The target was a chalcone isomerase domain-containing protein from Vibrio, possibly a single domain of it.

Target sequence: MKKYAGILMFGILMAANAQSSTPSSQDNQDWDGWKTVGKSSLSWLFFDIYKSELKTPDGIYKESGDVSPHPMALLINYLRDIPKQQLLDVTQEQWEHLGYSKEQRDDWIATLSGIYPDINKGERLVYVSDGENGQFIFYDSQNKANHLGDITSEQLNDAFLSIWFSPDTEYPKHRQQLIGQQTLGKRR

Starting nanobody, numbered sequentially along the chain: QVQLVESGGGVVQPGRSLRLSCAASGFTVSDYPVGWYRQAPGKQRELVAYILDEDDDTRYADSVKGRFTISRDNSKNTMYLQMNSLKPEDTAVYYCARGSYLRPSGIYWGQGTQVTVSS

The predicted pose of the binder on its target:
Amino acid sequence: MKKYAGILMFGILMAANAQSSTPSSQDNQDWDGWKTVGKSSLSWLFFDIYKSELKTPDGIYKESGDVSPHPMALLINYLRDIPKQQLLDVTQEQWEHLGYSKEQRDDWIATLSGIYPDINKGERLVYVSDGENGQFIFYDSQNKANHLGDITSEQLNDAFLSIWFSPDTEYPKHRQQLIGQQTLGKRR
Amino acid sequence: QVQLVESGGGVVQPGRSLRLSCAASGFTVSDYPVGWYRQAPGKQRELVAYILDEDDDTRYADSVKGRFTISRDNSKNTMYLQMNSLKPEDTAVYYCARGSYLRPSGIYWGQGTQVTVSS
């Protein structure tokens, strides 16, 4: 029986509001001032698909048994158009790889299907987590921020972040670069 | 689910042409990077040609540039490999493939079709 706290829409930190009428990076985007932990990129054959960056308030990612042990923001800058259905498909595939049950995956995909956007080249998707809850923020080609939705399930918050940050991720070098453990050193 | 079925392979003399077809089901060909790989006896499977999403951005292995042309017909959900000026070194099993931009290791393969170029 737990705590609640579902009532909280996060009022504490994001009360600011701005009513959605002001979702600018200056008004309610604390992560924008956070420090970079690491950067990486994902490539298909010889084509870069996106560049990724992890930020935390102090620029450190503390490895533990929890993939989201503190506040963190994952920024993905897409270098290619990606339809929404491909985002959903790959999320399902990555969760299957990580061992989540079909029942969990189906439930969480239903949630993300109301959140994920179609992405055009040059646009960015940002996931900001406080360690328990998170939100998706989308930046269009003119860098205008759009709040896409909130994640109020800690299990889903962790499952989403585990795609990049689980020790069992399909992309271990990408993970090492994002969490500040660069293995090559020379690549940016 | 995702299925890729190749056809059009066979035995031909050097200098001749063949056209391979790949019928796709379970996804829309224009939404994904699709292409052809080949595997010659004793060699690793290698990329032959890819065509990316709707912009039709194409890529070819150096060994086939100018001789092979990849294309697709979105109304039939089918892609093609036109192979001209065939050489004995083009002998291989040719595989149709669908990639995934967001999962580089995730390639769906067809069963393959044999192409043999010999006199």
């Amino acid at each position: 029986m737990k705590k609640y706290a579902g009532i909280l829409m996060f009022g504490i930190l994001m009360a600011a509001n701005a009513q959605s009428s002001t979702p600018s990076s200056q008004d309610n985007q604390d992560w924008d001032g956070w420090k970079t932990v690491g950067k990486s990129s994902l490539s298909w054959l010889f084509f870069d698909i996106y560049k990724s960056e992890l930020k935390t308030p102090d620029g450190i990612y503390k490895e533990s048994g929890d993939v989201s042990p503190h506040p963190m923001a994952l920024l993905i800058n897409y270098l290619r158009d990606i339809p929404k259905q491909q985002l959903l498909d790959v999320t399902q595939e990555q969760w299957e790889h990580l061992g989540y049950s079909k029942e969990q995956r189906d439930d969480w995909i239903a949630t993300l299907s109301g959140i994920y956007p179609d992405i055009n080249k040059g646009e960015r998707l940002v996931y900001v987590s406080d360690g328990e809850n998170g939100q998706f923020i989308f930046y269009d080609s003119q860098n205008k921020a759009n709040h896409l939705g909130d994640i109020t399930s800690e299990q889903l918050n962790d499952a989403f972040l585990s795609i990049w940050f689980s020790p069992d991720t399909e992309y271990p070098k990408h993970r090492q670069q994002l969490i500040g453990q660069q293995t090559l050193g020379k690549r940016r | 689910q995702v299925q890729l079925v190749e056809s059009g392979g066979g035995v031909v003399q050097p200098g001749r042409s063949l056209r391979l077809s790949c019928a796709a089901s379970g996804f829309t060909v224009s939404d994904y990077p699709v292409g052809w790989y080949r595997q010659a006896p004793g060699k690793q499977r290698e990329l032959v040609a890819y065509i990316l999403d709707e912009d039709d951005d194409t890529r070819y292995a150096d060994s086939v540039k100018g001789r092979f042309t990849i294309s697709r017909d979105n109304s039939k959900n089918t892609m093609y490999l036109q192979m001209n000026s065939l050489k004995p070194e083009d002998t291989a099993v040719y595989y149709c493939a669908r990639g995934s931009y967001l999962r580089p290791s995730g390639i769906y393969w067809g069963q393959g079709t044999q192409v043999t170029v010999s006199s």

All structures and binding effects described here were computed, and none was measured.

## Step 1: L102M and S105H

These two CDR3 substitutions were strongly disfavored by the calculation. In the parent, here the starting nanobody, L102 nestled among target Y50, I82, L87 and V90, while S105 hydrogen-bonded to target E170. The variant could not be placed reliably, so its contacts were unknown, and the parent was kept.

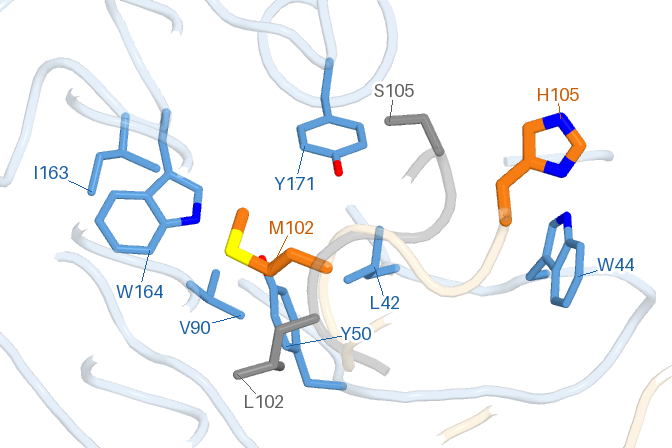
L102M and S105H near target Y50, V90 and Y171, with old side chains gray, new ones orange and target residues blue. These views use one predicted model apiece and draw its polar contacts as dashes; the text goes by what most predictions agree on, which may be fewer bonds.

## Step 2: L102W and S105A

With L102W and S105A, the design was expected to be a much weaker binder and was discarded. No dependable binding geometry emerged. Tryptophan may have been too bulky for the leucine's hydrophobic site, and alanine lacked serine's hydroxyl for bonding to target E170.

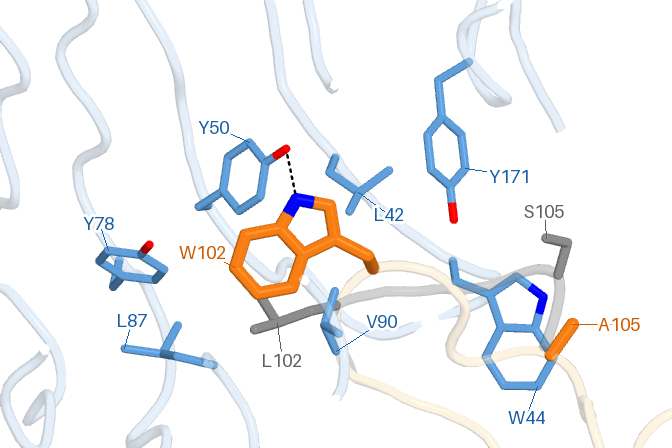
L102W and S105A with target Y50, Y78, L87 and V90.

## Step 3: Y32R and R59N

The predicted effect of Y32R in CDR1 with R59N in CDR2 was strongly negative, and neither was retained. The parent's Y32 rested against target Q86, and its R59 against target F46 and F47. Losing that packing may have mattered, but the new complex was too uncertain to tell.

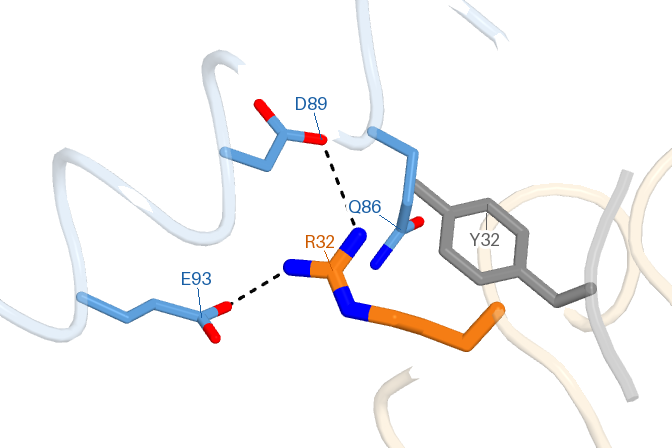
Y32R with target Q86, D89 and E93.

## Step 4: Y101W and S105G

Combining Y101W and S105G in CDR3 left predicted binding about the same, so the parent stayed. Tryptophan kept the tyrosine's contacts with target I49, R80 and I82 and added W44. Glycine gave up the hydrogen bond to target E170, suggesting that this bond was either dispensable or offset by new packing.

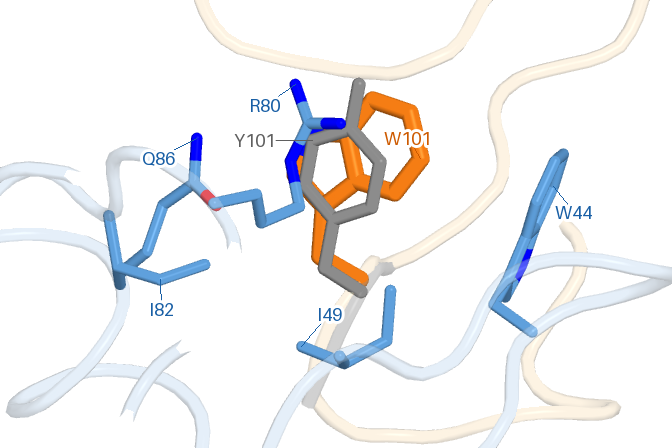
Y101W among target W44, I49, R80 and I82.

## Step 5: Y50F and Y101L

The calculation was indifferent to Y50F in CDR2 with Y101L in CDR3, and the pair was not adopted. Binder Y50 had touched target W44 and L45, whereas phenylalanine made no lasting contact. Leucine at 101 lost target R80 but kept I49 and I82, so an aromatic ring seemed unnecessary there.

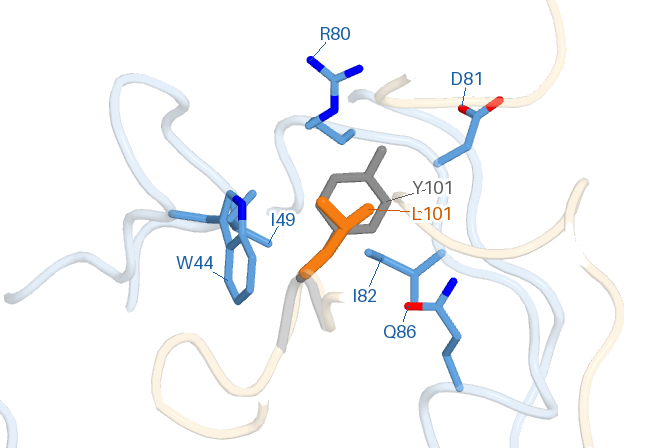
Y101L with target I49, R80 and I82.

## Step 6: L102I and R103W

Together, L102I and R103W had a large negative predicted effect and were dropped. The parent's R103 lay against target V90 and formed salt bridges with target E93 and E170, which neutral tryptophan could not reproduce. Isoleucine's different branching may also have fitted poorly at 102, although no trustworthy model was available to check this.

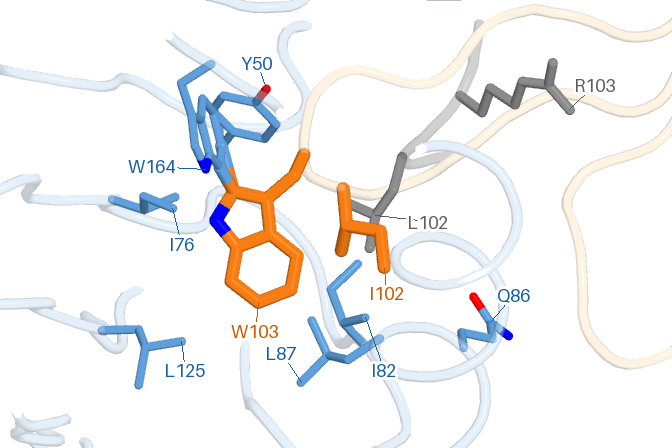
L102I and R103W with target Y50, I82, L87 and W164.

## Step 7: S100R and R103H

The CDR3 variant carrying S100R and R103H was expected to be a far weaker binder and was set aside. Its position on the target remained unresolved. Arginine added bulk where S100 had only grazed target W44, and histidine, short and mostly uncharged, was probably a poor partner for target E93 and E170.

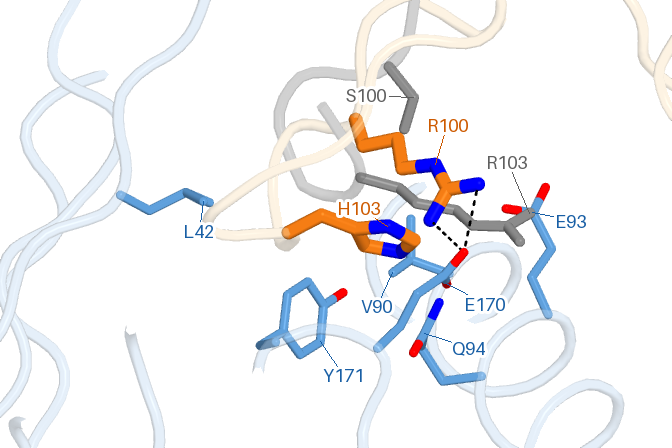
R103H and S100R with target V90, E93 and E170.

## Step 8: Y32N and R59T

Y32N with R59T had an essentially neutral predicted effect, leaving the parent in place. Asparagine only brushed target Q86, and threonine kept target F46 but lost F47. Because this reduced packing was tolerated, the outcome of step 3 probably owed more to the residues introduced than to those removed.

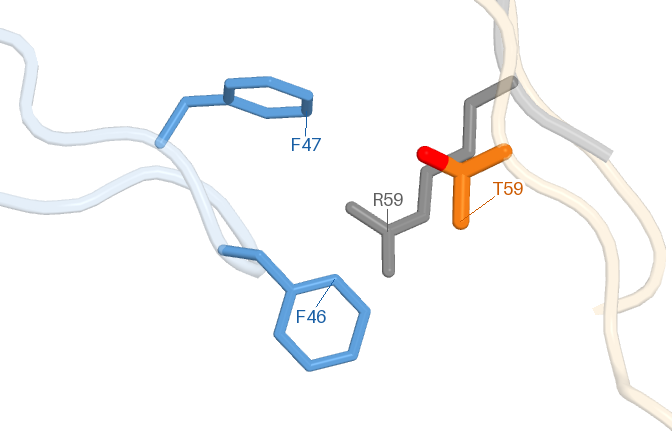
R59T beside target F46 and F47.

## Step 9: S100N and Y101L

The calculation favored S100N with Y101L, and this CDR3 variant became the parent. Where serine had scarcely reached target W44, asparagine lay against target Q86 and hydrogen-bonded to its backbone. L101 kept target I49 and I82, exchanged R80 for W44, and bonded to Q86 through its own backbone. Nearby, target D89 gained packing from binder Y32 and a salt bridge from binder R98.

Y101L had been part of a neutral pair in step 5, which hinted at a role for asparagine's polar amide, but S100N was not tested alone.

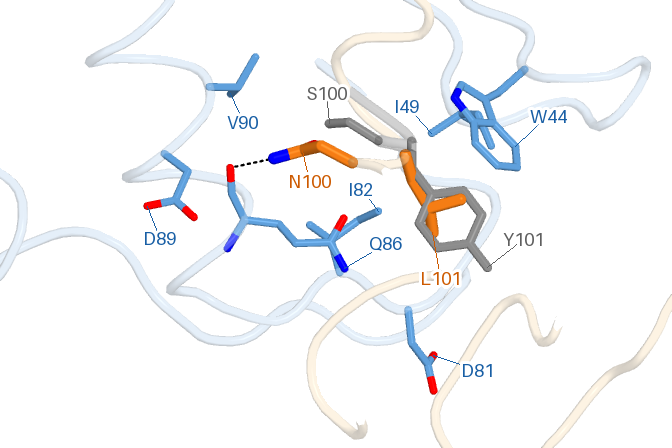
S100N and Y101L with target W44, I49, I82, Q86 and D89.

## Step 10: P33Q and R103W

Against the new parent, P33Q in CDR1 with R103W in CDR3 was heavily disfavored by the calculation and went no further. Proline had leaned on target W44, and arginine had paired with target E93 and E170. No convincing complex was found, but losing the positive charge was again a plausible cause.

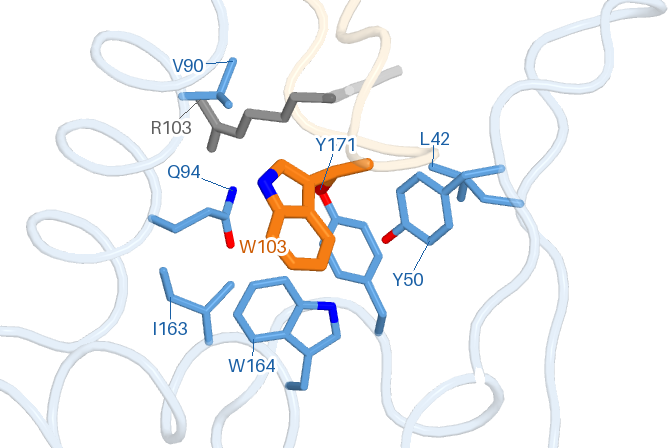
R103W with target V90, Q94 and Y171.

## Step 11: E54R and D55K

After two CDR2 charge reversals, E54R and D55K, the design was expected to be a stronger binder, and it became the parent. Binder D55 had sat near the similarly charged target D81, whereas K55 formed a salt bridge with it. Position 54 made no stable contact before or after. Turning repulsion into attraction was a likely explanation, although the two substitutions were not separated.

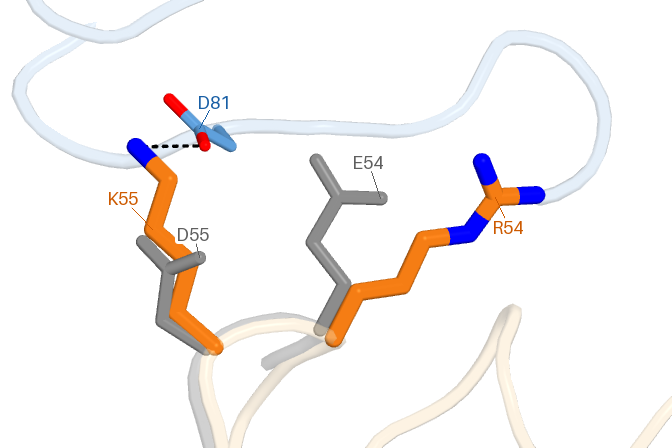
D55K and E54R with target D81.

## Step 12: L52W and L102H

For L52W in CDR2 with L102H in CDR3, the predicted effect was strongly negative, so the parent stood. Binder L52 had touched target W44 and F47, while tryptophan met F47, I49, R80 and I82. Histidine at 102 lost target Y50, I82 and L87, contacting only V90 and Y171. The nanobody shifted, and its K55 no longer paired with target D81. Extra bulk at 52, polarity at 102, or both may have displaced it.

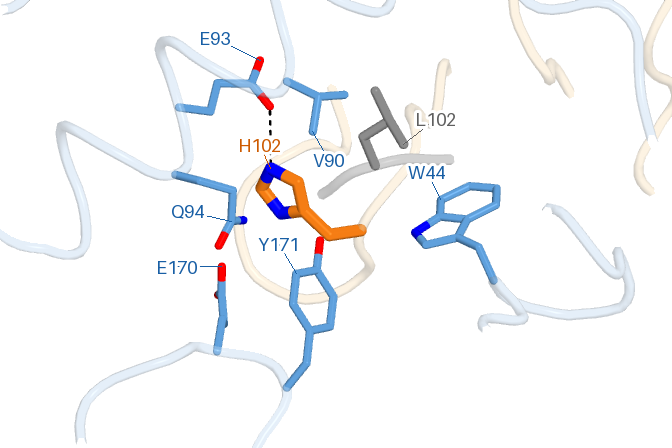
L102H near target V90 and Y171, with the old binder laid onto the new pose.

## Step 13: P33M and Y50R

Predicted binding hardly changed with P33M in CDR1 and Y50R in CDR2, and neither was carried forward. Methionine preserved proline's contact with target W44 and added L45. Arginine lost the tyrosine's packing against target W44 and merely skimmed L45, so gains and losses may have cancelled.

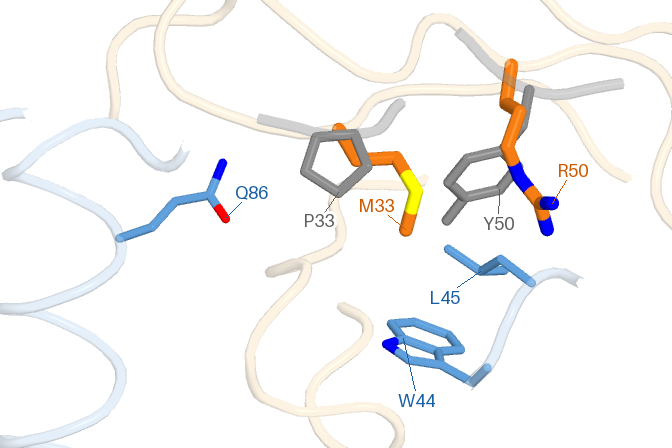
P33M and Y50R beside target W44 and L45.

## Step 14: D53Q and S105R

D53Q in CDR2 with S105R in CDR3 was disfavored by the calculation and was not kept. Glutamine traded a salt bridge with target R80 for hydrogen bonds to target Q86 and the D81 backbone, plus packing against P83. Arginine lost serine's hydrogen bond to target E170 and only grazed E170 and Y171. The new contacts apparently did not repay those losses.

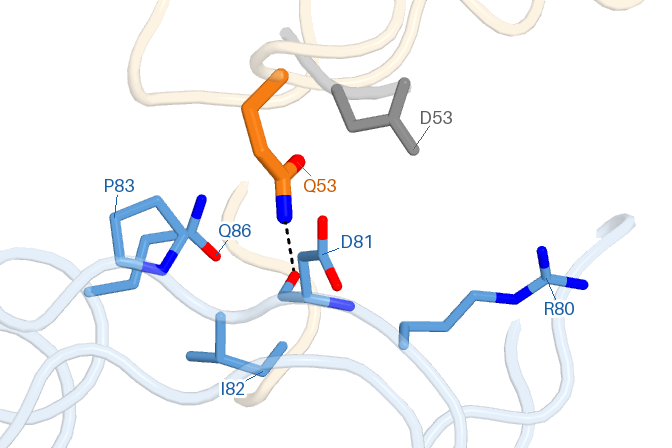
D53Q with target R80, D81, P83 and Q86.

## Step 15: Y32R and R103N

Y32R with R103N gave a design expected to be a much weaker binder, and the parent remained. R32 formed salt bridges with target D89 and E93, replacing tyrosine's contacts with Q85, Q86 and D89, while binder R98 lost its bridge to D89. N103 hydrogen-bonded to target E170 and touched Y171 but lacked arginine's salt bridges. A positive charge in CDR1 seemingly could not stand in for the CDR3 pairings.

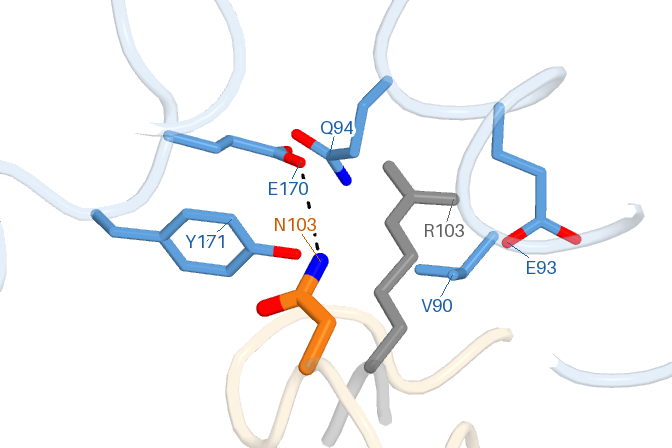
R103N with target E93, E170 and Y171.

## Step 16: D53R and L101R

The calculation strongly disfavored D53R with L101R, and both were discarded. No reliable arrangement was obtained. Arginine at 53 could have repelled target R80, the aspartate's former partner, while arginine at 101 brought charge to a site lined by target W44, I49 and I82.

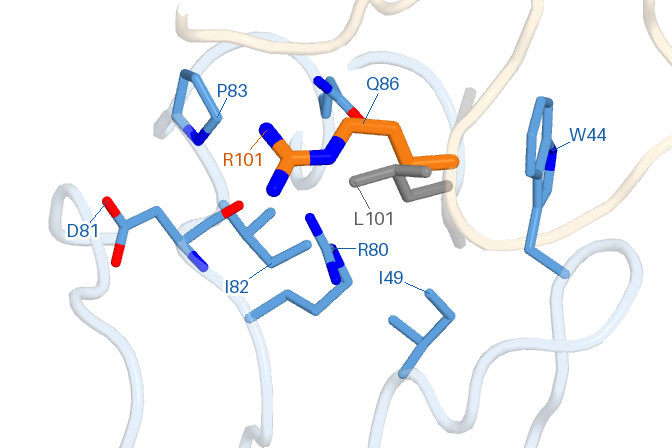
L101R near target W44, I49 and I82, with the variant laid onto the parent's pose.

## Step 17: L101Y and R103L

A large negative predicted effect followed L101Y and R103L, so the parent was retained. The variant's contacts could not be assigned with confidence. Tyrosine at 101 had been accommodated in the starting design, so suspicion fell on leucine's inability to pair with target E93 and E170, although this was not isolated.

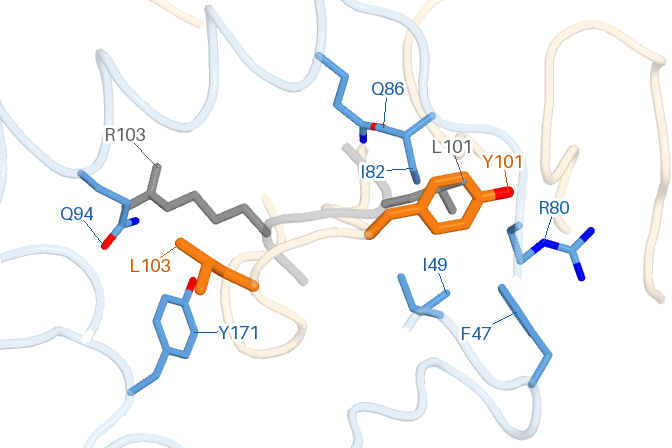
R103L and L101Y with target I49, I82, Q94 and Y171.

## The resulting design

The best design came from step 11 and carried E54R, D55K, S100N and Y101L. It was expected to be a much stronger binder than the start, and its interface was modelled with confidence.

Final sequence: QVQLVESGGGVVQPGRSLRLSCAASGFTVSDYPVGWYRQAPGKQRELVAYILDRKDDTRYADSVKGRFTISRDNSKNTMYLQMNSLKPEDTAVYYCARGNLLRPSGIYWGQGTQVTVSS

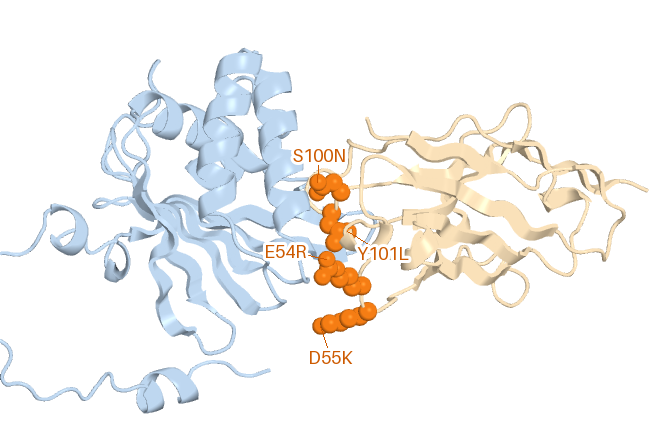
The final complex, with the target pale blue, the binder pale orange and side chains that differ from the start as orange spheres.

## What the predictions favored

The predictions favored a hydrophobic CDR3 center, with binder L101 against target W44, I49 and I82, binder L102 among target Y50, I82, L87 and V90, and binder P104 against target L42, W44 and Y171. Position 101 also accepted aromatic residues.

Around this center, they favored complementary charges: binder R103 with target E93 and E170, binder R98 with target D89, binder K55 with target D81, and binder D53 and D57 with target R80. An amide at binder position 100 added hydrogen bonding to target Q86. Binder positions 32, 33, 50, 59 and 105 tolerated some substitutions.

The changes to avoid were replacements of binder L102 or R103, all strongly disfavored, and loss of the acid at 53. Each was tested only alongside another substitution, so these warnings rested on repeated patterns.